The target, a CheW-like domain-containing protein from Verrucomicrobiota: MKHRQFITFFIGDDLFGVDILLVREINRNFEVTPVDRAPSFVHGLLNLRGQIVTVINLALRLGLESKSPSSKTCSIIFKTNKDLSALQIEDFSQETSPDLVGLLVDKVGDVLIFDEEDIDHMPILSERIGSKFVNGVIKLNDRLLVTLNVSALFEFN

The starting binder, a nanobody (VHH): QVQLVESGGGLVQAGDSLTLSCAASGRTSIILTMGWFRQHPGKEREFVASIDRGLGNTYYADSVKGRFTISRDDVKNMVYLQMNSLKPEDTAVYYCAADEDLGDNKEPEDYDYWGQGTQVTVSS

The site combines target strands (Gln5, Ile7, Arg24 to Asn27, Val108 to Val111) with helical Ile20, Leu21 and Leu87 and loop residues Val23 and Arg28. Numbering is sequential along each chain and follows no antibody scheme.

In the binder's CDR1, Arg27 forms a salt bridge with target Asp110, while Ser29 hydrogen-bonds to that aspartate and pairs backbones with target Val111. CDR2 covers target Ile20 and Leu21, and CDR3 reaches target Val23 and Arg28. All structures and binding changes here are computed, not measured.

## Mutant 1: D99A, D104E

Neither of these CDR3 aspartates has a stable contact with the target. The mutant comes out ahead in the prediction and becomes the best design so far. Ala99 and Glu104 make no lasting contact either, so the contacts do not explain the gain.

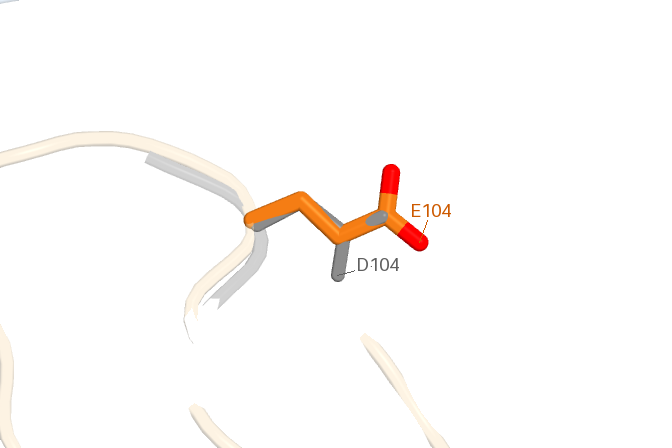
D104E, with the old side chain gray and the new one orange; target residues, blue in close-ups, are too distant to appear here. Dashes in these pictures mark polar contacts in a single prediction; the text goes by what most predictions agree on, which may be fewer bonds.

## Mutant 2: L32Y

Leu32 in CDR1 rests against target Ile26. With tyrosine there, the design ranks far lower, and leucine stays. No reliable binding pose emerges, possibly because a large ring with a hydroxyl fits poorly against this aliphatic surface.

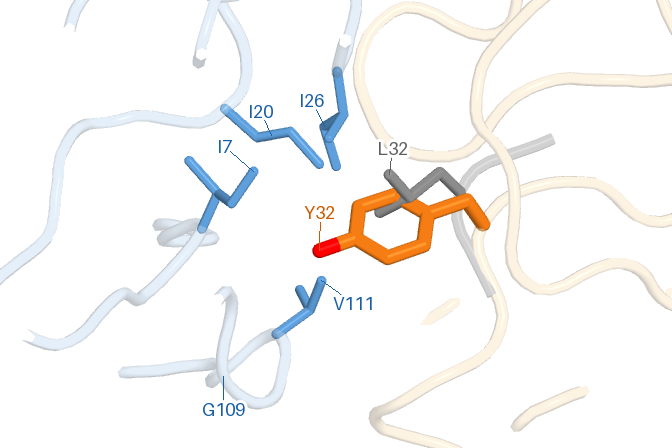
L32Y with target Ile7, Ile20, Ile26 and Val111.

## Mutant 3: R53V, L55M

In CDR2, Arg53 hydrogen-bonds to target Gln5 and lies against it, Ile20 and Val111, while Leu55 only grazes target Leu21 and Ile89. The modelled interface deteriorates, and both replacements are dropped.

Met55 does settle against target Leu21, but Val53 reaches only target Ile20. Losing arginine's reach is a plausible cause, although the two replacements are not separated.

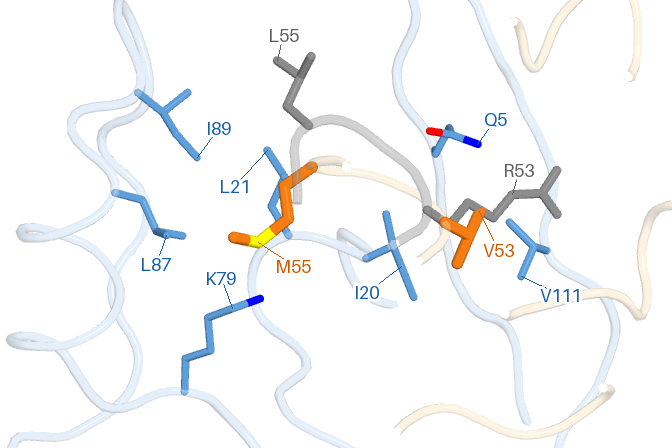
R53V and L55M with target Gln5, Ile20, Leu21, Ile89 and Val111.

## Mutant 4: L55F

Binder Leu55, in glancing contact with target Leu21 and Ile89, now changes alone. The score is essentially unchanged, so leucine remains. Phe55 sits more fully on target Leu21, which suggests that there is room for a ring but little to gain from it.

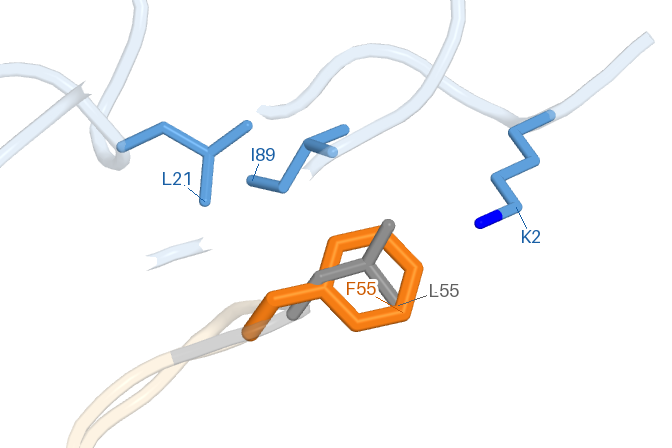
L55F with target Lys2, Leu21 and Ile89.

## Mutant 5: D101Y

Asp101 in CDR3 forms a salt bridge with target Arg28. The tyrosine mutant ranks about level with the best design so far and is not kept.

Tyr101 lies across target Ile26, Asn27 and Arg28 and hydrogen-bonds to the arginine. Binder Leu102 gains a backbone hydrogen bond with target Ile26, and binder Leu32 and Leu55 reach target Val111 and Leu87, respectively. However, binder Asp74 loses target Gln5, and Leu102 leaves target Val23. These gains and losses may cancel.

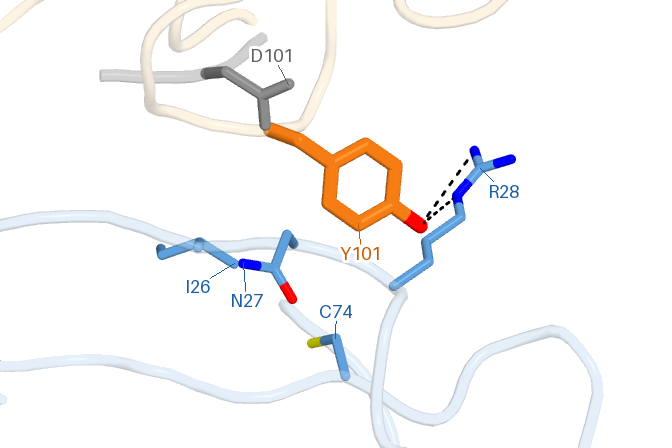
D101Y with target Ile26, Asn27, Arg28 and Cys74.

## Mutant 6: I30Y, L32M, R53N, G54Y

Binder Ile30 and Gly54 brush target Asp110 and Gln5, respectively. Binder Leu32 contacts target Ile26, and Arg53 spans target Gln5, Ile20 and Val111. This mutant is predicted to bind far worse and is discarded.

Its pose is too uncertain to assign contacts. Two added rings could crowd the site, and asparagine lacks arginine's reach, but no single replacement can be blamed.

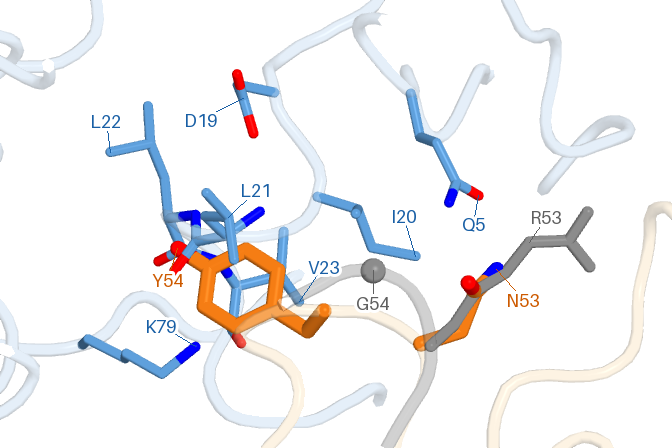
G54Y and R53N, laid onto the earlier design's pose, with target Gln5, Ile20, Leu21 and Val23.

## Mutant 7: L32I

Binder Leu32, the neighbour of target Ile26, is exchanged for its isomer. The mutant comes out far behind in the prediction, with no dependable pose, and is set aside.

Isoleucine has the same size and similar hydrophobicity but branches closer to the backbone. Together with L32Y, this suggests that leucine's particular shape matters, either for packing or for the conformation of CDR1.

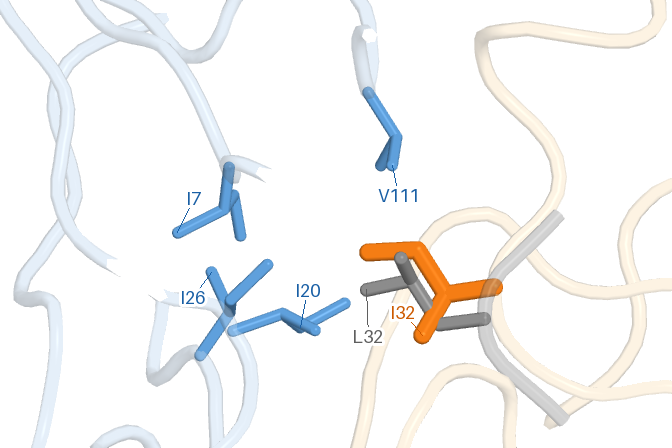
L32I with target Ile7, Ile20, Ile26 and Val111.

## Mutant 8: D101I

Binder Asp101, paired with target Arg28, gives way to a branched hydrocarbon side chain. The modelled interface improves greatly, making this the best design so far.

Ile101 nestles against target Ile26, Asn27 and Arg28, and the pose shifts. Binder Ile30 now meets target Gly109 and Asp110, and binder Leu55 reaches target Leu87, while binder Arg53 and Asp74 lose their hydrogen bonds to target Gln5.

Compact nonpolar packing seems to be worth more here than the salt bridge, for which water competes. Tyrosine touches the same target residues without a gain, so shape probably matters too.

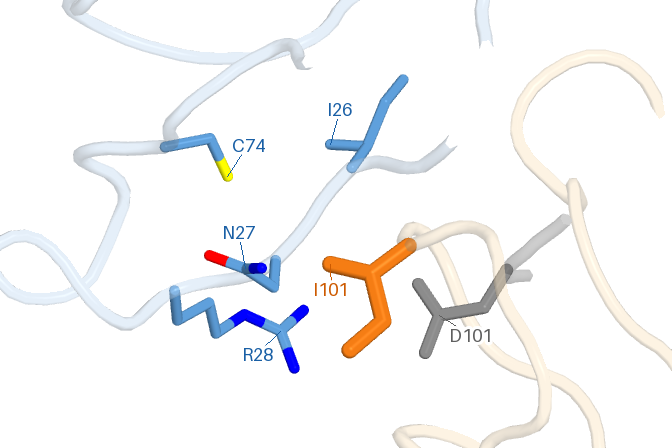
D101I with target Ile26, Asn27, Arg28 and Cys74.

## Mutant 9: R53W, I101D, K106R, D110E

Binder Arg53 now rests on target Ile20 and Val111, and Ile101 on target Ile26 to Arg28. Binder Lys106 has no regular partner, and the binder's own Asp110 skims target Arg28. The combination is far inferior by the score and is dropped.

It cannot be placed on the target with confidence. Undoing D101I probably costs much of the fit, and the bulky Trp53 may add to the loss.

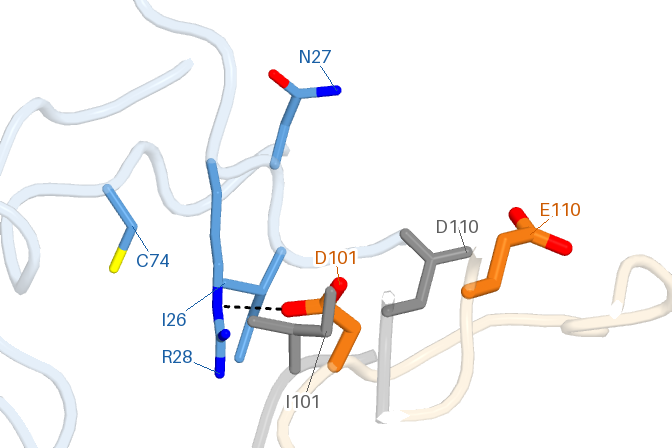
I101D and D110E with target Ile26, Asn27, Arg28 and Cys74.

## Mutant 10: K106T

Lys106 in CDR3 makes no persistent contact with the target. The ranking hardly moves, and the best design so far stands. Thr106 also lacks a partner, which fits a position outside the interface.

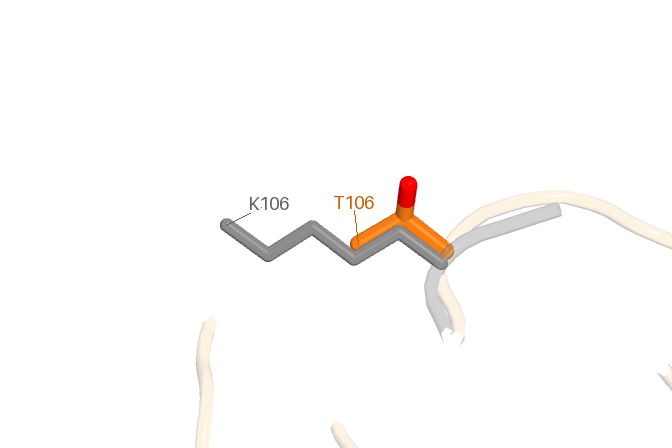
K106T, with no target residue near enough to draw.

## Mutant 11: R53M, I101T, L102T, G103K

Binder Arg53 covers target Ile20 and Val111, and Ile101 covers target Ile26 to Arg28. Binder Leu102 both touches target Ile26 and pairs backbones with it, while Gly103 grazes target Glu25. The mutant ranks far lower and is not carried forward.

No trustworthy pose is found. Smaller, more polar threonines may weaken the hydrophobic cover over target Ile26, though the other replacements could also contribute.

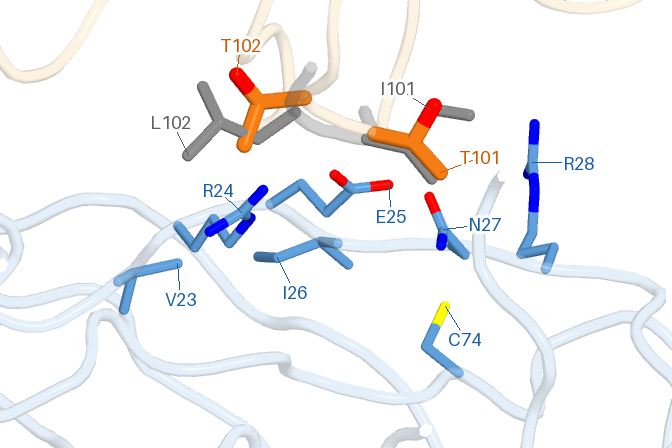
I101T and L102T with target Val23 to Arg28 and Cys74.

## Mutant 12: R27K, I30Y, E100L, I101D

In CDR1, Arg27 pairs with target Asp110, and Ile30 lies on target Gly109 and Asp110. In CDR3, Glu100 brushes target Arg28 and Val108, and Ile101 sits on target Ile26 to Arg28. Predicted binding is far worse, so none of these replacements is kept.

The pose is again unresolved. As in mutant 9, the return of Asp101 is a likely contributor, which leaves the other replacements hard to judge.

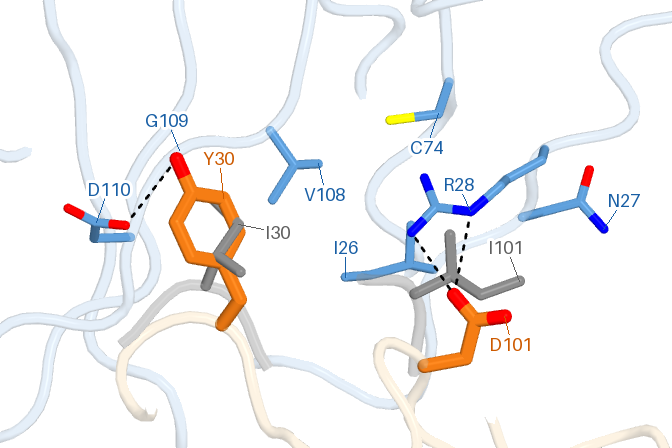
I30Y and I101D with target Ile26 to Arg28 and Val108 to Asp110.

## Mutant 13: D52L, N57D, K106T, D110E

Binder Asp52, Asn57 and Lys106 have no stable target partners, and binder Asp110 only skims target Arg28. This mutant is superior by the score and becomes the best design so far.

The new side chains engage the target no more than the old ones, but binder Leu102 regains target Val23. An indirect adjustment of the loops is possible. K106T alone is neutral, which hints that the gain involves the other replacements, without showing which.

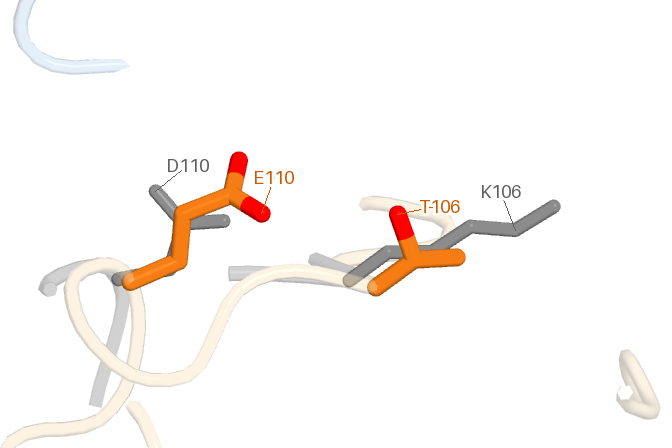
D110E and K106T, with no target residue close enough to show.

## Mutant 14: E110R

This replacement reverses the charge of binder Glu110, which lightly touches target Arg28. The prediction is roughly a tie, and glutamate stays.

Arg110 hydrogen-bonds to target Asn27, and binder Glu100 gains a salt bridge with target Arg28, but Ile101 loses its packing against target Asn27. The added polar contacts may simply offset that loss.

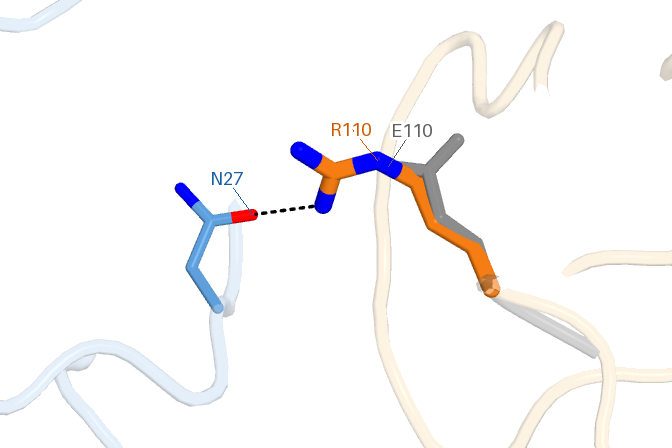
E110R with target Asn27.

## Mutant 15: L55I, I101H

Binder Leu55 spans target Leu21 and Leu87, while Ile101 lies along target Ile26 to Arg28. The modelled interface deteriorates sharply, and both replacements are rejected.

Ile55 keeps only target Leu21. His101 hydrogen-bonds to the backbone of target Ile26 but loses isoleucine's packing, and binder Arg53 recovers its hydrogen bond to target Gln5. These bonds apparently cannot repay the lost nonpolar contact, though each replacement's share is unknown.

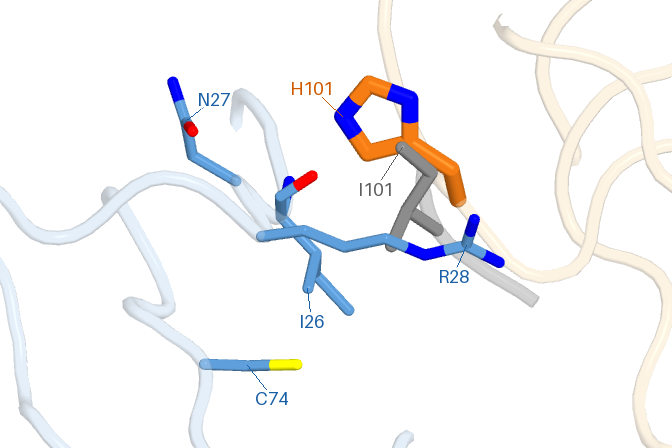
I101H with target Ile26, Asn27, Arg28 and Cys74.

## The resulting design

The best design overall is mutant 13: QVQLVESGGGLVQAGDSLTLSCAASGRTSIILTMGWFRQHPGKEREFVASILRGLGDTYYADSVKGRFTISRDDVKNMVYLQMNSLKPEDTAVYYCAAAEILGENTEPEEYDYWGQGTQVTVSS

It carries D52L, N57D, D99A, D101I, D104E, K106T and D110E. It ranks far higher than the starting nanobody, and its interface is predicted with confidence.

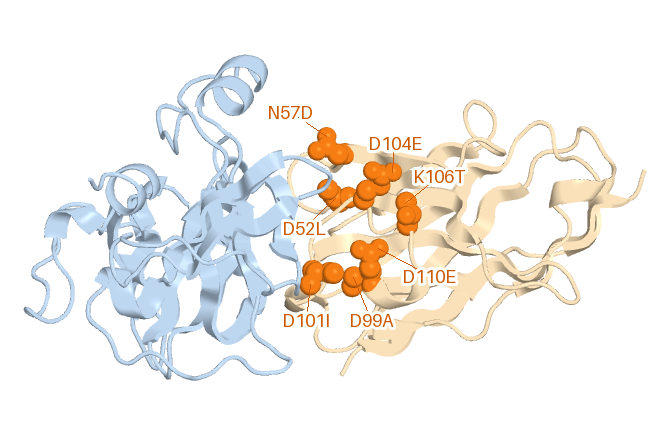
The final complex, with the target pale blue, the binder pale orange and side chains that differ from the start as orange spheres.

The predictions favor a binder that pairs backbones with two target strands and surrounds those bonds with well-fitted aliphatic side chains. In CDR3, that means Ile101 on target Ile26 to Arg28, the clearest single gain, and Leu102 covering target Val23 and Ile26 while bonding to the Ile26 backbone. Target Arg28 still has an acidic partner in the final model, now binder Asp112.

In CDR1, the favored design keeps Ser29 paired with target Val111, and Arg27, Ser29 and Ile30 around target Asp110. Binder position 32 prefers leucine to either alternative tried. In CDR2, the long Arg53 covers target Ile20 and Val111, and Leu55 covers target Leu21 and Leu87, with phenylalanine tolerated at 55 in an earlier design. Binder positions 27, 30, 53 and 102 change only in combinations, and 29 never changes, so their preferences are less certain.

The predictions argue against tyrosine or isoleucine at binder position 32, and against giving up Ile101 for aspartate or, less certainly, another polar residue. Extra hydrogen bonds and salt bridges bring no predicted gain in these mutants when packing is lost along the way.